# Tuning a helical minibinder against a YCII-related protein

The starting design is a 75-residue minibinder that lays two helices against its target, a bacterial YCII-related domain-containing protein. Every structure and outcome described here is a computer prediction, not a measurement.

Target sequence: MTDGTYLYVEMWNAKPAWLALNAEQRADFMENKVEPFMQSIVSADCAPHGCCVNDGDSMPRAGYAFLVVWKVSSKEEAKKLANGTAGIGFYEYFDSVNIGGPQIDTDELKVRLRDL

Starting binder sequence: MREAKARFYRSLRAAGRALRAALRRAGGDRSDPEVRRARRRLIRIMDAFIDFVRIYFGGPNDDDRDLLAELEALL

The binder's site runs from a target helix, through a loop at Val42 to Asp45, into a strand carrying Pro48 and His49. At the binder's N-terminus, Met1 and Glu3 lie against target Gln39. In helix 1, Arg7 hydrogen-bonds to the backbone of target Gln39 and Val42, and Phe8 rests on target Ser43 and Ala44.

From helix 2, Arg44 forms a salt bridge with target Asp45, while Ile45 and Phe52 cover target Ala44 and Val42, respectively. Binder Asp51 and Arg54 hydrogen-bond to target His49, and binder Ile55 and Tyr56 sit against target Pro48.

Mutations always refer to the binder. Each mutant is built on and compared with the parent sequence, meaning the best design so far.

## Both helices along the target's loop

R7E/R44Q/A48Q is expected to weaken binding severely. The mutant has no reliable pose, so only the old contacts can guide us. Binder Arg7 and Arg44 both donate hydrogen bonds to the target backbone, and Arg44 also pairs with target Asp45. Glutamate cannot donate in this way, and glutamine lacks the charge. Gln48 also adds bulk where alanine just grazes the target. Any of the three could be responsible.

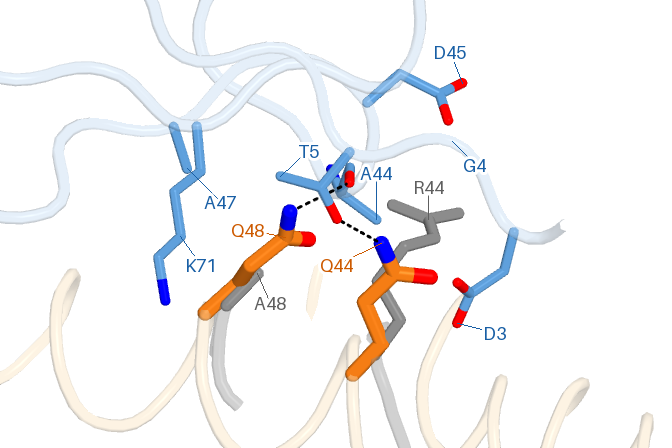
R44Q and A48Q near target Ala44, Asp45 and Lys71, with old side chains in gray, new ones in orange and target residues in blue. These views use one predicted model apiece and draw its polar contacts as dashes; the discussion ignores those that don't recur across predictions.

The prediction for A4S/F8I/R54K places it below the parent sequence. Binder Ser4 gains hydrogen bonds to the backbone of target Gln39 and Val42. However, Ile8 keeps only target Ser43, giving up the phenyl ring's contact with Ala44, and Lys54 fails to hold the arginine's bond to the target His49 backbone. These losses plausibly outweigh the gain.

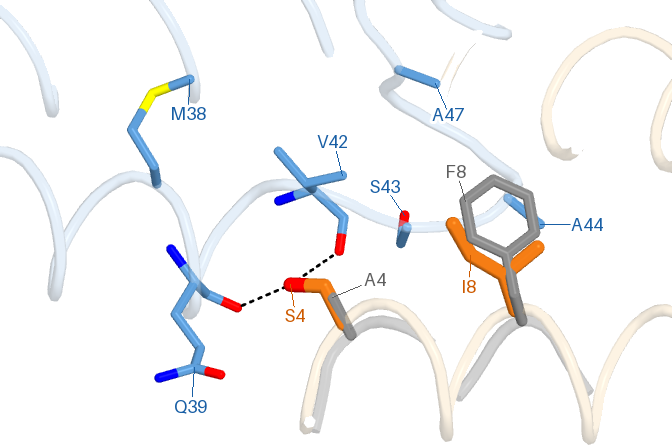
F8I and A4S beside target Gln39, Val42, Ser43 and Ala44.

I45F leaves the design a stronger predicted binder. Where isoleucine touches only target Ala44, the aromatic ring also reaches target Asp45, and binder Phe8 picks up target Ala47. Binder Arg44 loses its salt bridge with Asp45, so broader packing over the loop appears to be worth more than that ion pair. This mutant becomes the parent sequence.

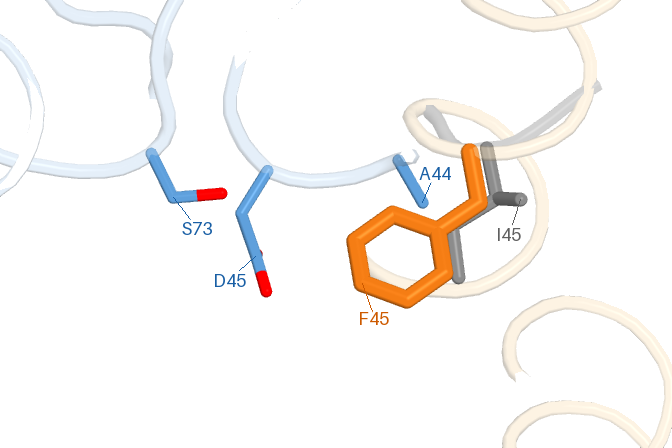
I45F next to target Ala44, Asp45 and Ser73.

## The flanks of the site

Against the target, the E3A mutant is computed to perform on par with the parent sequence. Alanine packs against target Gln39 just as glutamate does, suggesting that the carboxylate adds little. A tie does not replace the parent, so Glu3 stays.

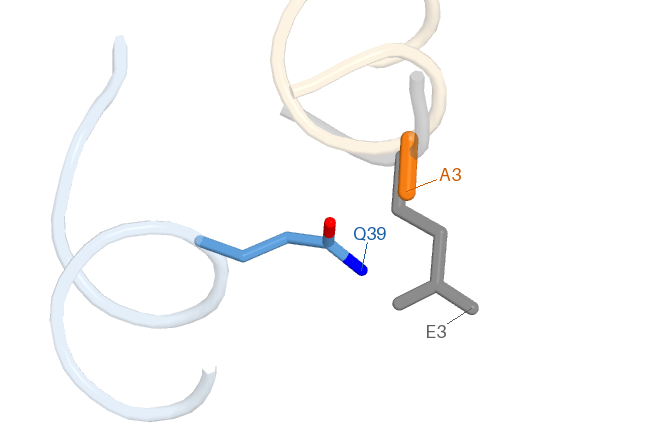
E3A beside target Gln39.

Carrying R2S/F45L/I55F, the design is probably a far weaker binder than its parent. No convincing complex emerges. Binder Arg2 hardly meets the target, which makes the other two mutations likelier causes. Leu45 gives up the ring that spans target Ala44 and Asp45, and Phe55 may be too bulky for the space over target Pro48 and His49.

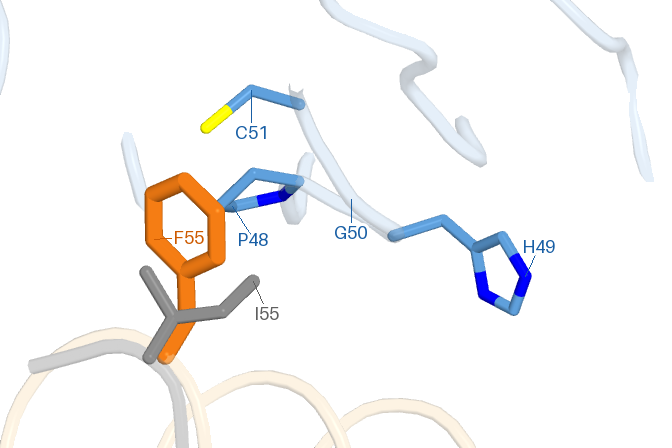
I55F near target Pro48, His49 and Gly50.

R41I is expected to leave binding essentially as is. The binder's arginine only brushes target Asp45, whereas isoleucine packs on target Asp3, and binder Arg44 adds a contact with target Thr5. New contacts at the rim evidently need not bring a gain, and Arg41 is retained.

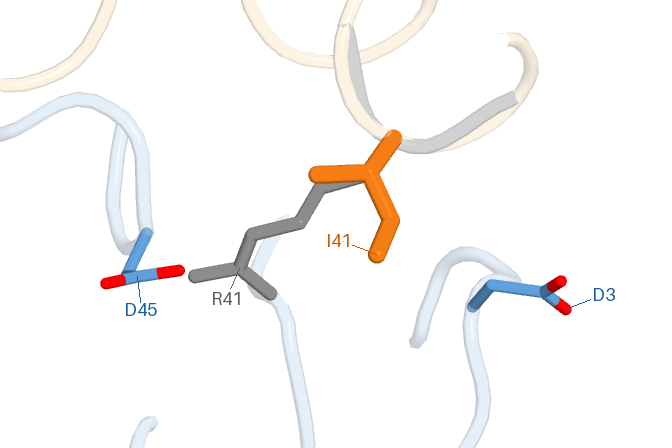
R41I with target Asp3 and Asp45.

Modelling puts R44Y far below the parent sequence. In the parent, binder Arg44 now hydrogen-bonds to the backbone of target Asp3 and lies against Gly4, while the tyrosine mutant finds no dependable pose. A long, flexible, positive side chain probably suits this acidic corner better than a rigid neutral ring, even without the original salt bridge.

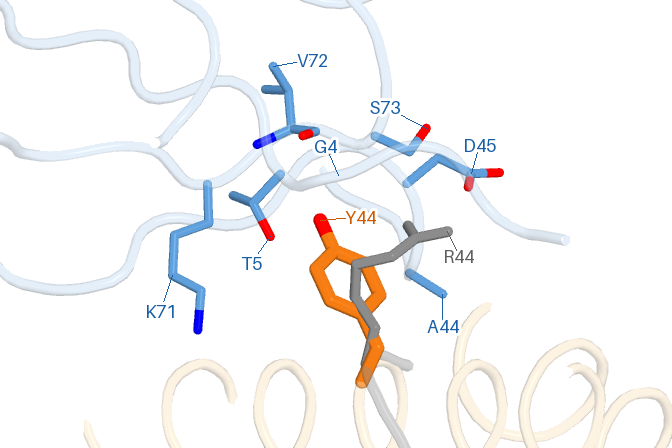
R44Y among target Gly4, Thr5, Asp45 and Ser73.

R2T leaves the design an equally good binder by prediction. Both side chains only skim target Gln39, so neither length nor charge seems to matter much here. The parent keeps Arg2.

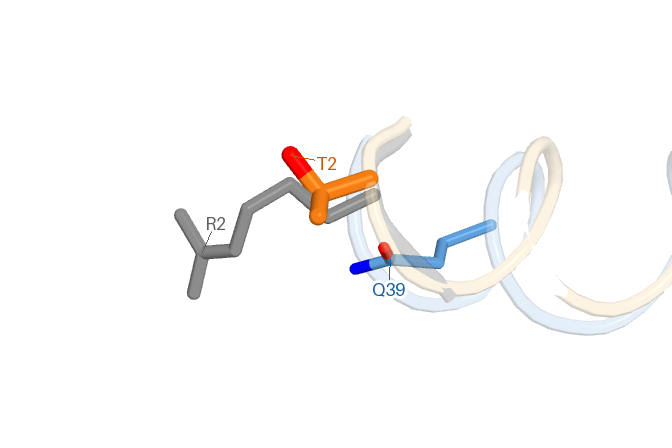
R2T near target Gln39.

## The middle of helix 2

The A48E mutant is predicted to fare far worse against the target than the parent sequence. Binder Ala48 makes only glancing contact with target Ala44 and Ala47. Glutamate packs on Ala47, and binder Ala4 gains target Val42, but binder Phe45 comes away from target Asp45. The likely trouble is a long, charged side chain in a snug spot near backbone carbonyls, with no salt bridge to target Lys71 to compensate.

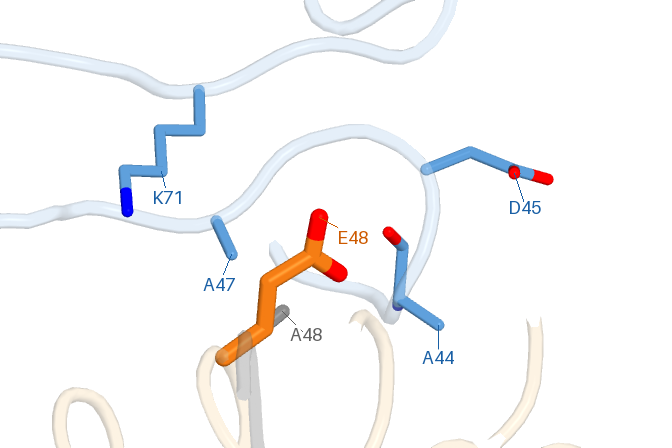
A48E near target Ala44, Asp45, Ala47 and Lys71.

With A48N, the design is probably a stronger binder than its parent. Asparagine hydrogen-bonds to the backbone of target Ala44 and packs against target Ala47 and Lys71. Binder Asp51 also gains a salt bridge with Lys71, although binder Phe8 lets go of Ala47.

Unlike glutamate, asparagine is short, neutral and able to donate a hydrogen bond, which may explain the contrast. Glutamine shares its amide but is longer, and its earlier poor showing is confounded by two other mutations. Asn48 joins Phe45 in the parent sequence.

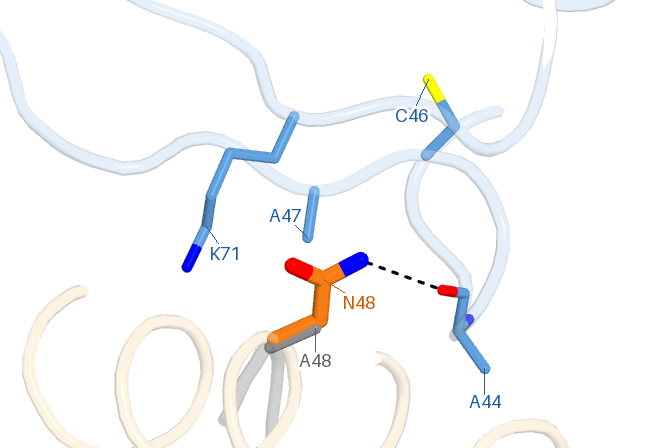
A48N with target Ala44, Cys46, Ala47 and Lys71.

I43V is expected to make no real difference to binding. Neither side chain has a lasting contact with the target, so trimming one carbon leaves the interface little to respond to. Ile43 remains.

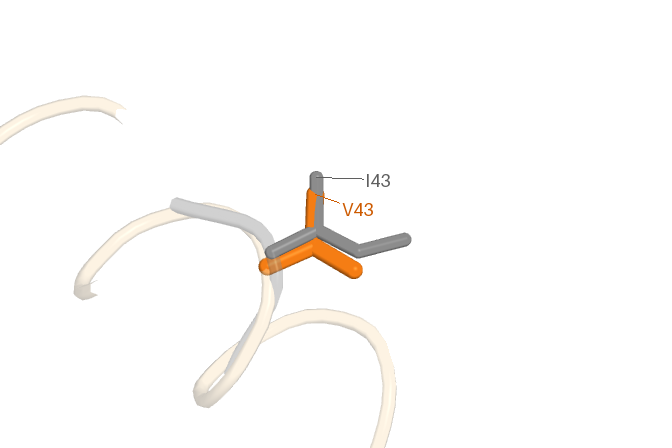
I43V, with no target residue close enough to be drawn.

## The face opposite the target's strand

R40K/D51W/F52I falls far below the parent sequence in the prediction. Its pose is too uncertain to interpret. In the parent, binder Arg40 forms a salt bridge with target Asp3, Asp51 engages target His49 and Lys71, and Phe52 covers target Val42. Lysine keeps its charge, but tryptophan replaces a small acid with a large neutral ring, and isoleucine shortens the reach toward Val42. The blame cannot be divided among them.

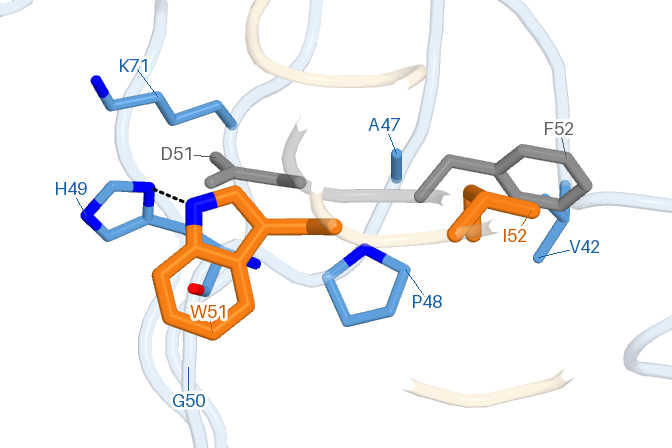
D51W and F52I near target Val42, Pro48, His49 and Lys71.

Y56P leaves the design a much weaker predicted binder. The tyrosine ring packs against target Pro48, while the new proline makes no consistent target contact. Proline also lacks the backbone NH that a helix uses for hydrogen bonding, so local distortion may add to the cost.

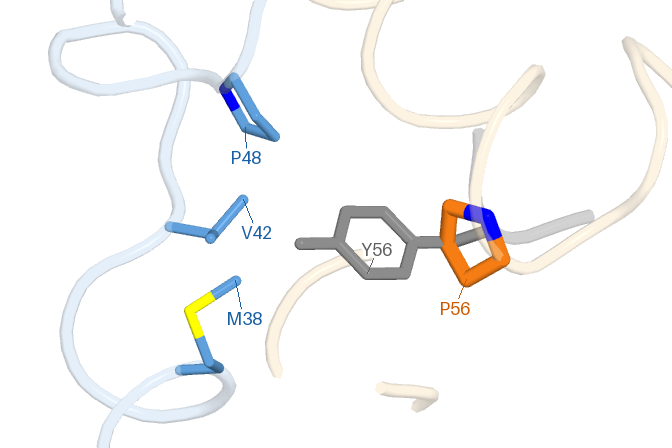
Y56P near target Met38, Val42 and Pro48.

Against the target, A4P/I50R/I55L is computed to outperform the parent sequence. Binder Leu55 keeps the isoleucine's contacts with target Pro48 and His49 and extends to Gly50. Binder Pro4 settles against target Gln39, though Met1 loses its backbone hydrogen bond to that residue. Proline is generally easier to accommodate in a helix's first turn, as here. Binder position 50 stays clear of the target both before and after.

Closer packing at positions 4 and 55 could explain the gain, but no mutant separates them. All three mutations enter the parent sequence.

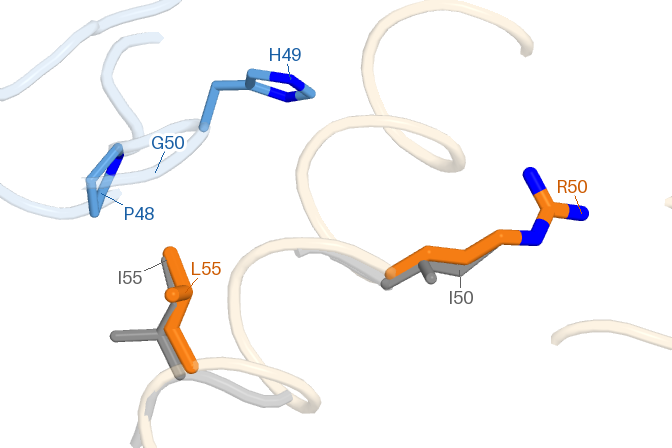
I55L and I50R with target Pro48, His49 and Gly50.

Bearing M1E/F8L/L55G, the design is probably a far weaker binder than its parent. It cannot be placed on the target with confidence. All three mutations reduce hydrophobic surface: binder Met1 lies on target Met38 and Gln39, Phe8 on the target loop, and Leu55 on the target strand. Glycine may also loosen helix 2.

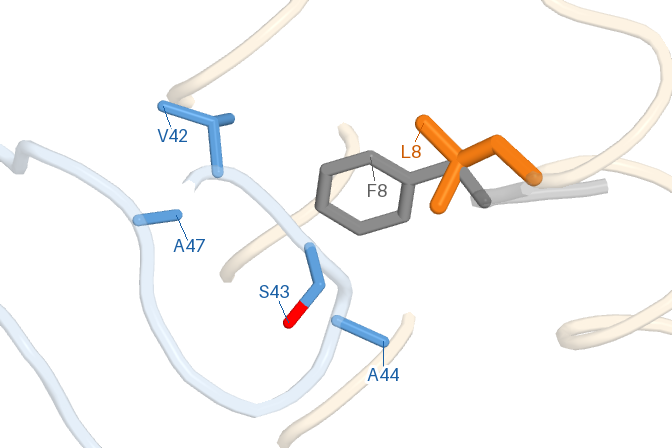
F8L, laid onto the parent's pose, beside target Val42, Ser43, Ala44 and Ala47.

D51E/F52Y/L55K is expected to weaken binding sharply. Again there is no trustworthy pose. Glu51 keeps the charge but may overshoot target His49 and Lys71, Tyr52 brings a hydroxyl toward nonpolar target Val42, and Lys55 puts a charge where leucine covers the strand. Even conservative-looking swaps may matter here, though none is tested alone.

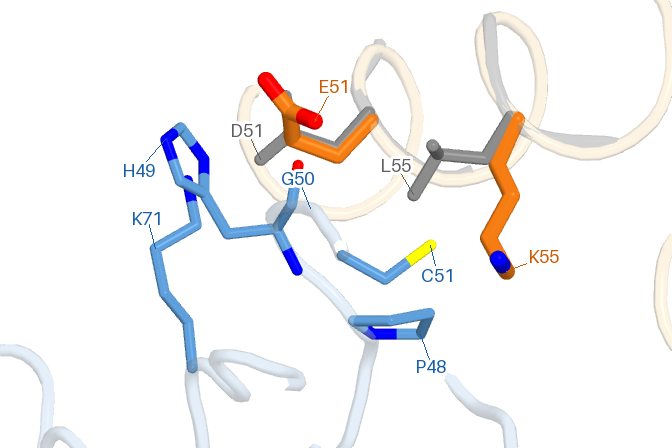
L55K and D51E, laid onto the parent's pose, near target Pro48, His49, Gly50 and Lys71.

The calculation ranks D51G below the parent sequence. Glycine gives up the hydrogen bond to target His49 and the salt bridge with target Lys71, and only grazes target Pro48. Binder Asn48 loses Lys71 as well. Binder Phe8 gains target Ala47 and binder Arg44 gains target Thr5 and Ser73, but these apparently do not make up for the missing carboxylate. Asp51 stays.

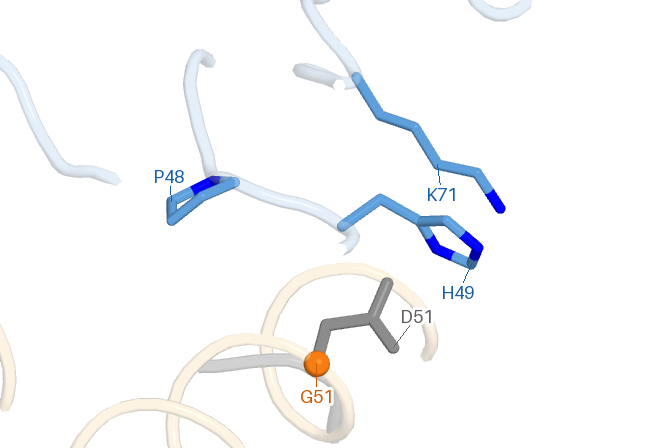
D51G beside target Pro48, His49 and Lys71.

## What the target asks of a binder

The best design carries A4P/I45F/A48N/I50R/I55L. It has a confidently modelled interface and is predicted to bind far better than the starting design.

Final binder sequence: MREPKARFYRSLRAAGRALRAALRRAGGDRSDPEVRRARRRLIRFMDNFRDFVRLYFGGPNDDDRDLLAELEALL

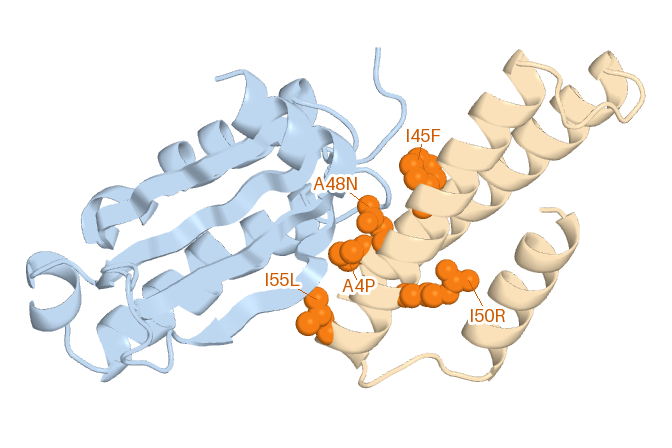
The final complex, with the target in pale blue, the binder in pale orange and the side chains that differ from the start as orange spheres.

The predictions favor a binder that covers the target's loop and strand with nonpolar side chains and adds well-placed polar ones. Single mutations give the clearest support to binder Phe45 over target Ala44 and Asp45, and to a short neutral amide, Asn48, at the target Ala44 backbone. They also support binder Arg44 near target Asp3, Asp51 at target His49 and Lys71, and Tyr56 on target Pro48.

Combined mutants suggest, less firmly, keeping the binder's aromatic Phe8 and Phe52 on the loop and an aliphatic residue such as Leu55 on the strand. The same goes for Met1 at the target helix, Arg7 and Arg54 at the target backbone, and Arg40 at target Asp3. Binder positions 2, 3, 41 and 43 each tolerate the one substitution tried alone.

The predictions disfavor glutamate at binder position 48, tyrosine at 44, glycine at 51 and proline at 56, and they counsel caution with aromatic, charged or absent side chains at 55.